The target is a bacterial stress protein of the CspA family: MATGKVKWFNESKGFGFISPSDGSADVFVHFSAIASDGGYRTLAEGQSVKYEVESGPKGPQATNVTPT

The starting nanobody, numbered sequentially along its chain: QVQLVESGGGSVQAGGSLRLSCAASGNTDSIDTMGWFRQGPGKEREGVASILILADKTYYTDSVKGRFTISQDNAKNTIYLQMNSLKPEDTAMYFCAGTDEPVYSPPRVGDFDYWGRGTQVTVSS

Predicted starting complex, target first:
């Protein structure tokens, strides 16, 4: 499990990037990776999140993204 | 509905530089990623560099890192490839490509949908 802040998220395109707390490279996030238990399907720039990273077909991406 | 037009190709001696341009027109608002590919004599088309437009994130194939730079001018719907320290093995037809999806890794042919006609780059020894 990793933590970071949303660097940028475009709601009309449904994707963005998370800036990891440890200073590593930004991680791609698609809106479908946002945990829906609280009904959230979007992220705000600067929002603190926890997430996991997995390899995707188009590069590494965030999964199980939850606001903190 | 998307047209990609490359320019800036030509002949140069080894060690030289060239700058390629690719102008996009038509329904360009849908394009999330653009990139450069090349195909040398007797070789398959390979990725060179790509840029995720909205995030201004760039990706490179290992063989060109440190020598080539992809950049964009969003006001002109144009991307560029600055090619420095050119070698004879860089000789190829260079293609501009685009896709309506985000690509966040070095470019692969299968990830791109729109293609230009290409511009020839020839590097002589």
């Amino acid at each position: 499990m990793a933590t970071g802040k949303v660097k940028w998220f475009n709601e009309s395109k449904g994707f963005g990037f998370i800036s990891p707390s440890d200073g590593s490279a930004d991680v791609f996030v698609h809106f479908s990776a946002i945990a829906s238990d609280g009904g959230y399907r979007t992220l705000a720039e600067g929002q603190s999140v926890k997430y996991e990273v997995e390899s995707g077909p188009k590069g590494p991406q965030a999964t199980n993204v939850t606001p903190t | 509905q998307v047209q990609l037009v490359e320019s800036g190709g030509g002949s140069v001696q080894a060690g030289g530089s060239l700058r390629l341009s690719c102008a996009a027109s038509g329904n360009t608002d849908s394009i999330d990623t653009m990139g450069w590919f090349r195909q040398g004599p007797g070789k398959e088309r390979e990725g060179v560099a790509s840029i995720l437009i909205l995030a201004d994130k760039t990706y490179y194939t290992d063989s060109v890192k440190g020598r080539f730079t992809i950049s964009q001018d969003n006001a002109k719907n144009t991307i560029y490839l600055q090619m420095n320290s050119l070698k004879p093995e860089d000789t190829a037809m260079y293609f501009c490509a685009g896709t309506d999806e985000p690509v966040y890794s070095p470019p692969r042919v299968g990830d791109f949908d729109y293609w230009g006609r290409g511009t020839q780059v020839t590097v002589s020894s």

All structures and changes in binding described here are computed predictions, not measurements.

## Step 1

The binder receives Ala55→Pro in CDR2 and Asp111→Phe in CDR3. Ala55 rests against the target's Trp8 and Phe17, while Asp111 only grazes its Lys58.

The pair is predicted to improve binding and enters the working design. Pro55 keeps both aromatic partners, and Phe111 lies against Lys58. A stiffer loop or better cover for the lysine's hydrocarbon stem could be responsible.

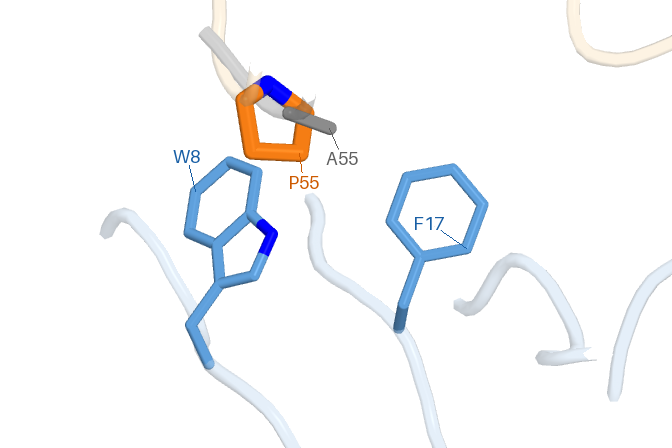
Ala55→Pro beside the target's Trp8 and Phe17, with the old side chain gray, the new one orange and target residues blue. These views use one predicted model apiece and draw its polar contacts as dashes; the text goes by what most predictions agree on, which may be fewer bonds.

## Step 2

Val103→Leu and Tyr104→Arg both alter CDR3. Val103 touches the target's Lys58. Tyr104 meets the target's Phe17, Phe28 and Lys58 through Pro60, hydrogen-bonding to Gln61 and, backbone to backbone, to Lys58.

Predicted binding is sharply reduced, with no reliable placement on the target. Arginine may be unwelcome among aromatic rings and near a lysine, though Leu103 could contribute.

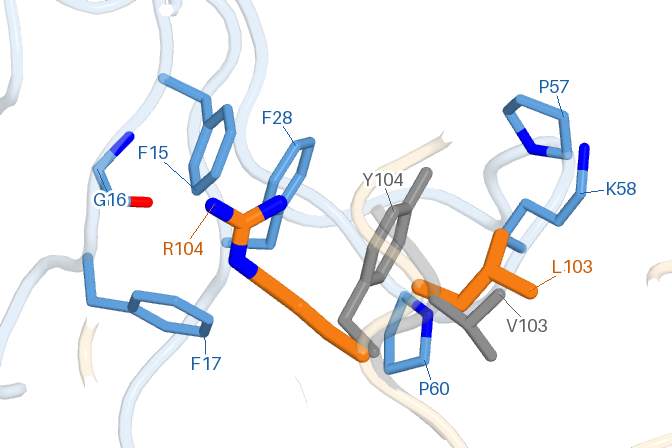
Tyr104→Arg and Val103→Leu, overlaid on the earlier pose near the target's Phe17, Phe28 and Lys58.

## Step 3

This step combines Pro55→Ala, Lys57→Ser, Tyr104→Ile and Ser105→Gly. Beyond the contacts of Pro55 and Tyr104, Lys57 leans on the target's Phe17 and forms a salt bridge with its Asp26, while Ser105 hydrogen-bonds to the backbone of its Lys58.

The variant is predicted to bind far worse, and its position is uncertain. Trimming contact residues in both loops probably removes too much at once.

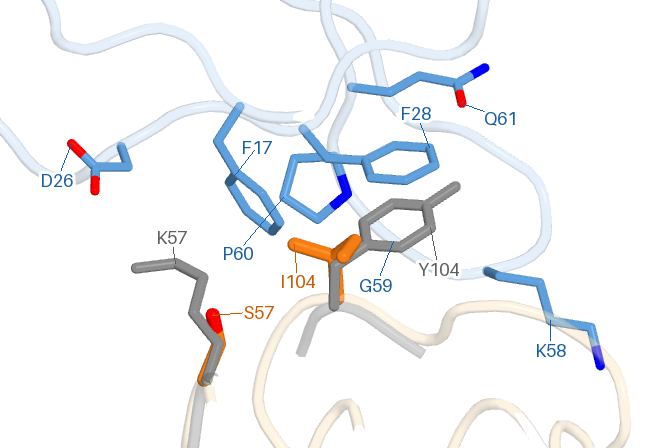
Tyr104→Ile and Lys57→Ser, with the target's Phe17, Asp26, Phe28 and Lys58.

## Step 4

Leu54→Val accompanies Tyr104→Leu. Leu54 sits against the target's Trp8 and Lys13, and Tyr104 spans its Phe17, Phe28 and Lys58 loop.

These edits are predicted to impair binding severely, leaving no trustworthy pose. Valine may be too short to reach Trp8, but its effect cannot be separated from the loss of the tyrosine.

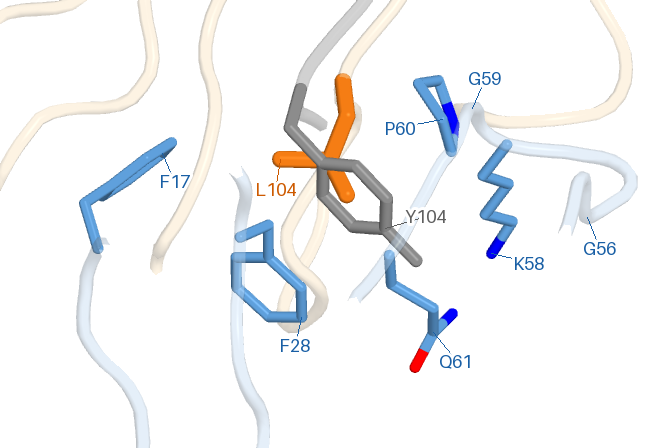
Tyr104→Leu among the target's Phe17, Phe28 and Lys58 through Gln61.

## Step 5

The edits are Asp32→Gly in CDR1, Leu52→Ile, Pro55→Asn and Tyr104→Asp. Asp32 forms a salt bridge with the target's Lys13, and Leu52 touches its Phe15 and Phe17. Pro55 and Tyr104 also cover target aromatics.

Predicted binding falls steeply, and no dependable complex emerges. Removing a charge pair while placing polar groups against a hydrophobic face is a plausible cause.

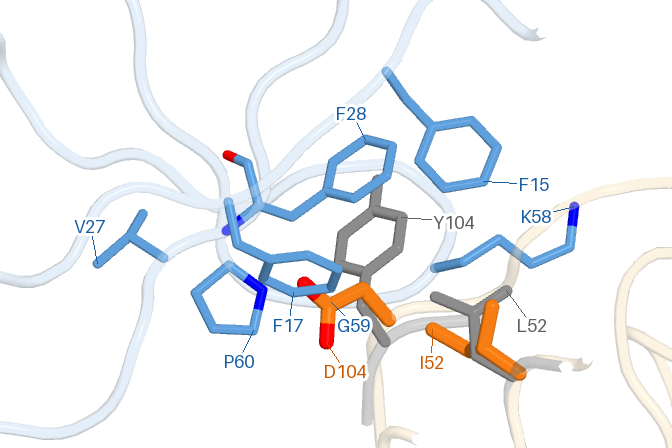
Tyr104→Asp and Leu52→Ile, superposed on the earlier pose by the target's Phe15, Phe17 and Phe28.

## Step 6

Pro55→Phe and Val103→Ile enlarge the residues touching the target's Trp8 and Phe17, and its Lys58, respectively.

Predicted binding is improved, and both edits are carried forward. Phe55 additionally reaches the target's Phe15 and Gly16, while Ile103 stays on Lys58. The binder's Leu54 shifts from Trp8 toward Asn10 and Phe15. Added nonpolar surface at either edited site may explain the gain.

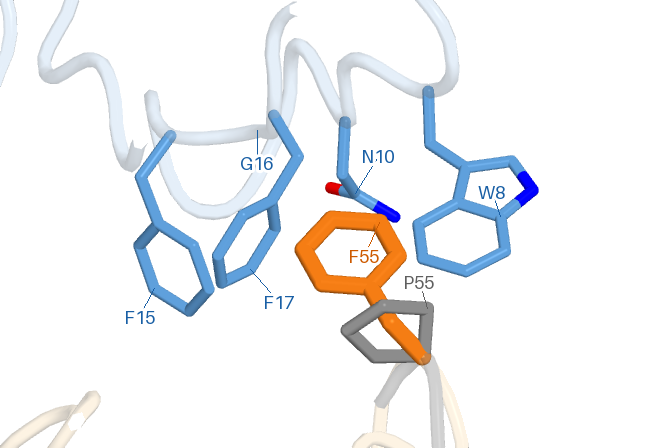
Pro55→Phe beside the target's Trp8, Phe15, Gly16 and Phe17.

## Step 7

Leu52→Phe, Phe55→Asn, Ile103→Tyr and Phe111→Glu come together. Leu52 and Phe55 share the target's Phe15 and Phe17. Ile103 and Phe111 flank its Lys58, with Phe111 also touching its Pro57.

The combination is predicted to bind much worse and has no convincing pose. Crowding at positions 52 and 103, or lost hydrophobic contact at 55 and 111, could account for this.

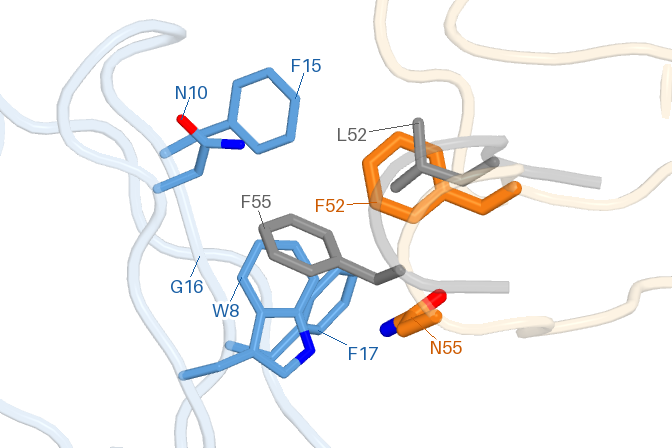
Phe55→Asn and Leu52→Phe near the target's Trp8, Phe15 and Phe17.

## Step 8

Tyr104→Leu is paired with Ser105→Thr. Tyr104 covers the target's Phe17, Phe28 and Lys58 through Gln61, and Ser105 hydrogen-bonds to the Lys58 backbone.

This variant is predicted to bind worse and is set aside. Leu104 keeps the backbone bond but otherwise touches only Phe28 and Gly59. Thr105 rests on Lys58 without serine's hydrogen bond. In this setting, the smaller footprint seems costly.

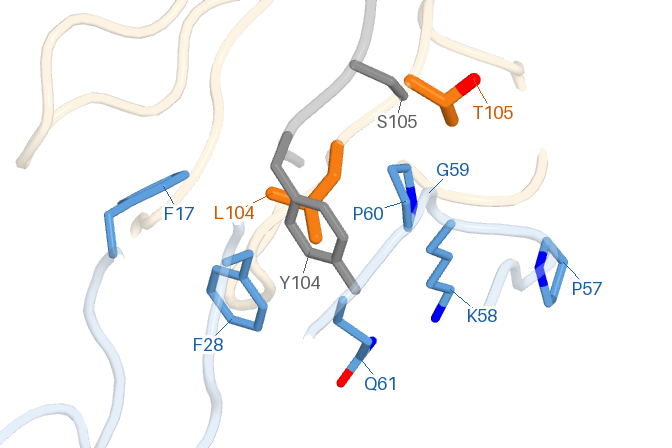
Tyr104→Leu and Ser105→Thr, with the target's Phe28 and Pro57 through Gln61.

## Step 9

Lys57→Arg and Ile103→Val are tried next. Lys57 now touches the target's Trp8 and Phe17 and pairs with its Asp26, while Ile103 lies along its Lys58.

Together they are predicted to impair binding greatly. Arg57 keeps the salt bridge but approaches the target's positively charged Lys7, and Val103 hardly reaches Lys58. Repulsion, thinner packing or both may be at work.

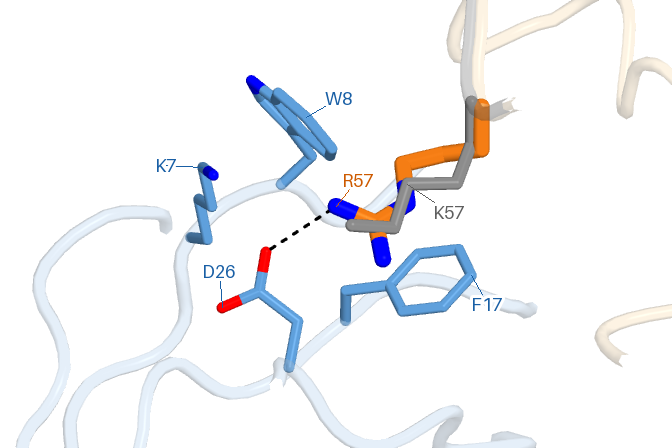
Lys57→Arg among the target's Lys7, Trp8, Phe17 and Asp26.

## Step 10

Tyr104→Leu and Ser105→Thr return, joined by Phe55→Pro and Pro106→Glu. Phe55 covers the target's Trp8 and Phe15 through Phe17, Tyr104 and Ser105 hold its Lys58 loop, and Pro106 has no lasting contact.

The set is predicted to bind better and becomes the working design. Pro55 sits on Trp8 and Phe17, and the binder's Leu54 regains Trp8. Compared with step 8, Leu104 adds the target's Pro60 and Thr105 adds its Gly59. Glu106 makes no steady contact. The reversal from step 8 must involve Pro55, Glu106 or both, perhaps by letting the loops settle differently.

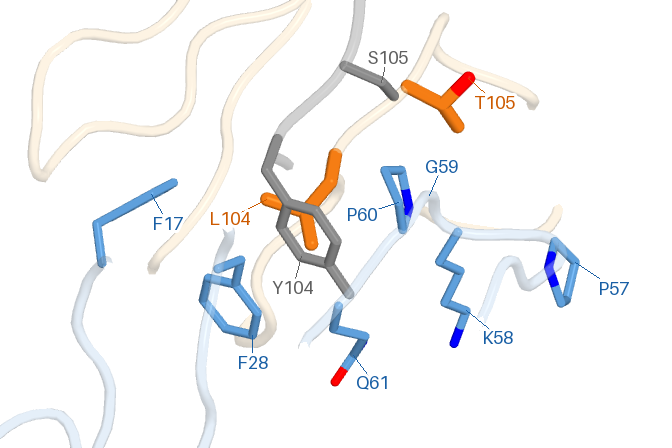
Tyr104→Leu and Ser105→Thr alongside the target's Phe28, Lys58, Gly59 and Pro60.

## Step 11

Leu52→Tyr and Leu104→Phe introduce rings. Leu52 touches the target's Phe17, while Leu104 meets its Phe28, Gly59 and Pro60 and bonds to the Lys58 backbone.

Predicted binding is heavily reduced, and the binder's placement becomes unreliable. Since position 104 has accommodated a ring before, crowding at 52 is the likelier cause.

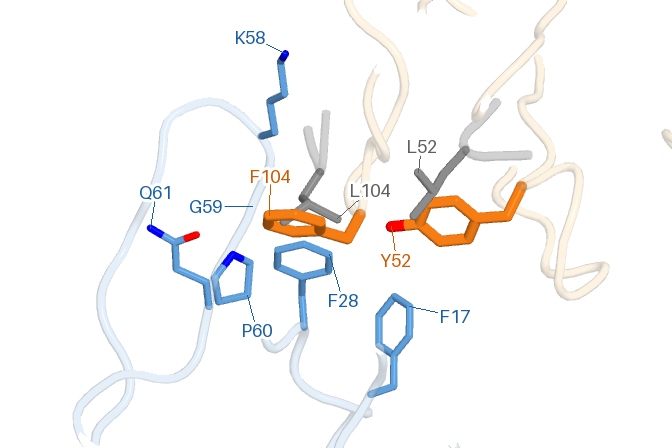
Leu104→Phe and Leu52→Tyr near the target's Phe17, Phe28 and Pro60.

## Step 12

Asp32→Ser and Leu52→Phe replace the binder's salt-bridge partner for the target's Lys13 and one of its contacts with Phe17.

The pair is predicted to bind far worse, again without a credible pose. Position 52 may lack room for a ring, although the missing charge pair could matter as much.

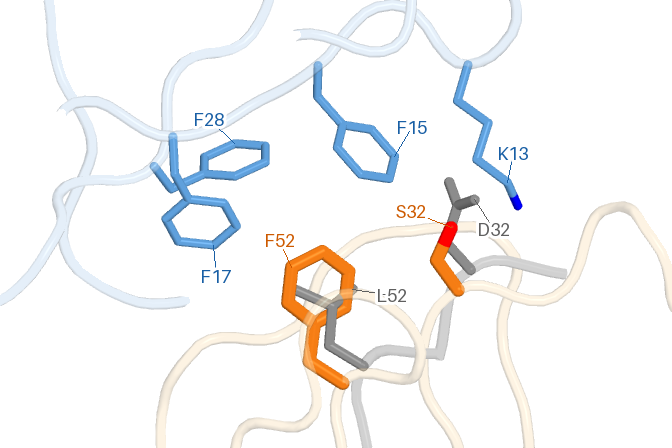
Leu52→Phe and Asp32→Ser, with the target's Lys13, Phe15 and Phe17.

## Step 13

The single edit Asp56→Gly changes a CDR2 residue that has no persistent contact with the target.

It is predicted to improve binding and joins the working design. Gly56 does not engage the target either, so contacts offer no explanation. Glycine may ease the turn after Pro55.

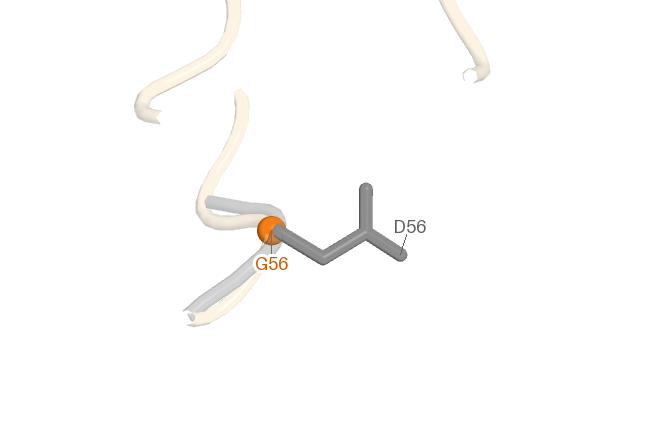
Asp56→Gly, with no target residue close enough to draw.

## Step 14

The edits are Ser30→Asp, Leu54→Tyr, Ile103→Phe and Leu104→Phe. On the target, Ser30 brushes Lys13, Leu54 touches Trp8 and Asn10, Ile103 touches Lys58, and Leu104 covers Phe28 and Gly59 through Gln61.

Predicted binding drops a long way. The new rings keep those partners, and Phe104 adds Phe17 and Lys58. However, Asp30 makes no steady contact, the binder's Asp29 loses a backbone hydrogen bond to Lys13, and its Glu101 no longer rests against Lys58. The extra bulk may disturb the surrounding fit.

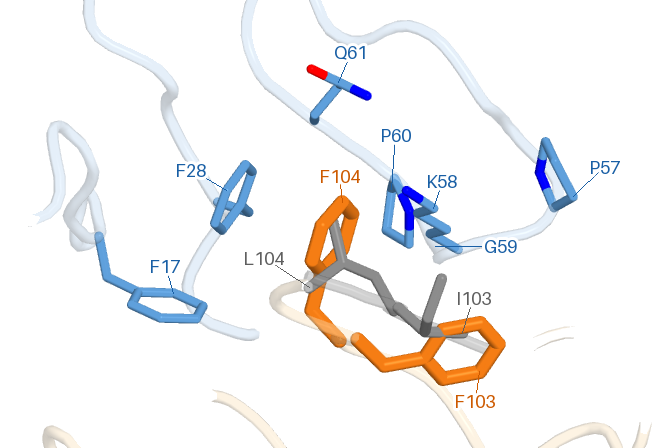
Leu104→Phe and Ile103→Phe by the target's Phe17, Phe28 and Lys58.

## Step 15

Pro55→Tyr alone changes the residue nestled against the target's Trp8 and Phe17.

The edit is predicted to impair binding. Tyr55 keeps both partners and hydrogen-bonds to the target's Asp26, but the binder's Lys57 leaves Phe17 and its Leu54 trades Asn10 for Lys13. The new bond apparently does not repay that rearrangement or the loss of proline's rigidity.

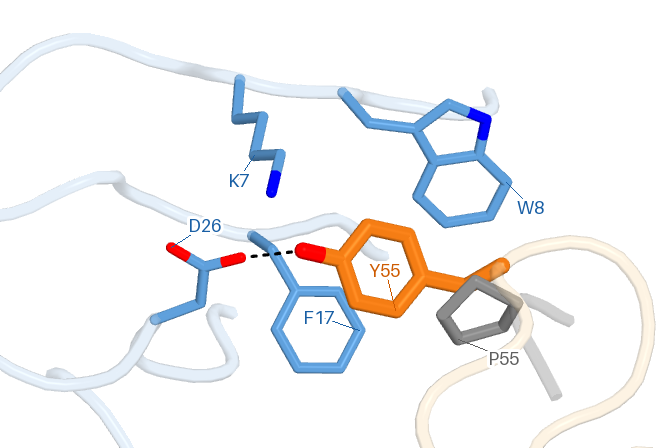
Pro55→Tyr with the target's Lys7, Trp8, Phe17 and Asp26.

## Step 16

Pro55→Val and Ile103→Val put valine at the contacts with the target's Trp8 and Phe17 and with its Lys58.

The variant is predicted to bind much worse. Val55 retains both aromatic partners, but Val103 only skims Lys58, and the binder's Lys57 and Glu101 lose packing contacts. The parallel with step 9 suggests that isoleucine's extra carbon matters, though neither step isolates it.

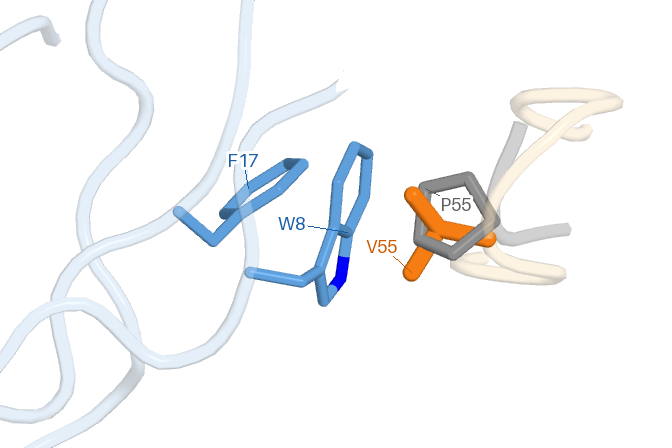
Pro55→Val against the target's Trp8 and Phe17.

## Step 17

Lys57→Leu comes with Val109→Ala. Lys57 now contacts only the target's Phe17, and Val109 has no regular partner.

Predicted binding is essentially unchanged, and the working design stays as it is. Leu57 also rests on Phe17, while Ala109 stays clear of the target. Position 57 seems here to contribute hydrocarbon surface more than charge.

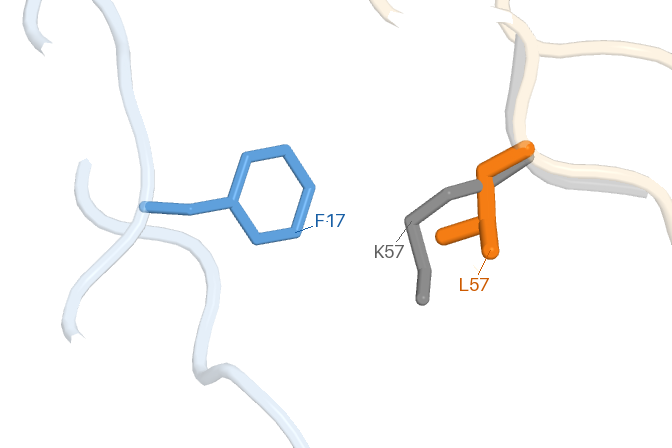
Lys57→Leu beside the target's Phe17.

## Step 18

Pro55→Ala and Lys57→Met alter two residues on the target's Phe17, with Pro55 also touching its Trp8.

Predicted binding is reduced. Both replacements keep the same partners, so contacts explain little. Since leucine appears tolerated at 57, losing proline's constraint is the more likely cause.

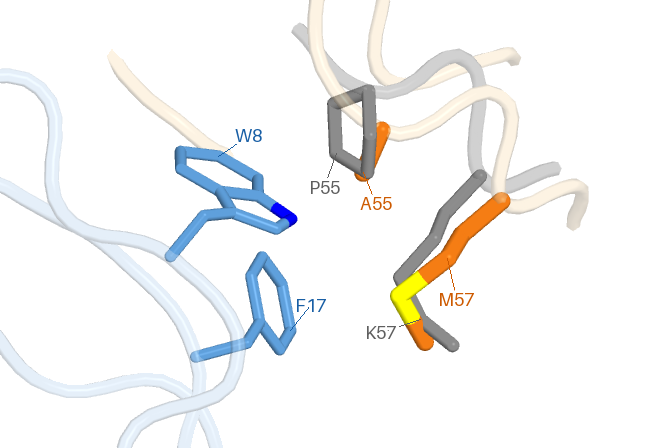
Pro55→Ala and Lys57→Met next to the target's Trp8 and Phe17.

## The resulting design

The best design is that of step 13, with a confidently modelled interface and far better predicted binding than the start. It carries Ala55→Pro, Asp56→Gly, Val103→Ile, Tyr104→Leu, Ser105→Thr, Pro106→Glu and Asp111→Phe.

Its sequence is: QVQLVESGGGSVQAGGSLRLSCAASGNTDSIDTMGWFRQGPGKEREGVASILILPGKTYYTDSVKGRFTISQDNAKNTIYLQMNSLKPEDTAMYFCAGTDEPILTEPRVGFFDYWGRGTQVTVSS

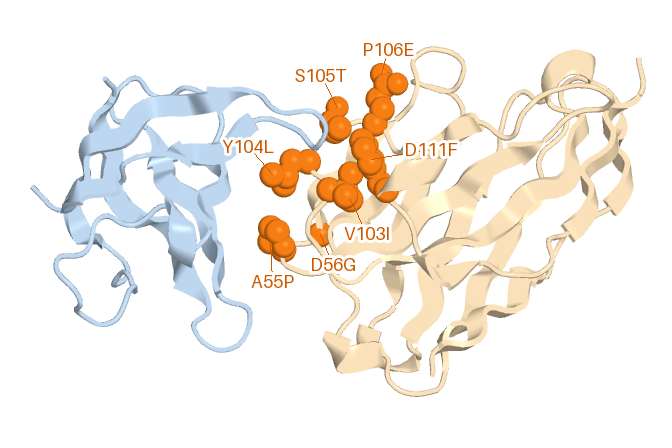
The final complex, with the target pale blue, the binder pale orange and side chains that differ from the start as orange spheres.

The predictions favor moderately sized nonpolar residues over the target's aromatic face. Binder Leu52, Leu54 and Pro55 cover Trp8 and Phe17, with glycine preferred to aspartate at 56 and either lysine or leucine at 57. Binder Pro102 covers the target's Phe15 and Phe28.

The target's Lys58 loop is the other anchor. The favored binder surrounds it with Ile103, Thr105 and Phe111, supplies a salt bridge from Glu101, and makes a backbone hydrogen bond from position 104, where tyrosine or leucine can serve depending on the other edits. Binder Asp29 and Asp32 hold the target's Lys13.

The predictions argue against tyrosine at 55. Less certainly, because these edits come only in combinations, they disfavor replacing Leu52, Leu54 or Asp32, shortening Ile103 or giving it a ring, and placing asparagine at 55, arginine at 57 or a charge at 104.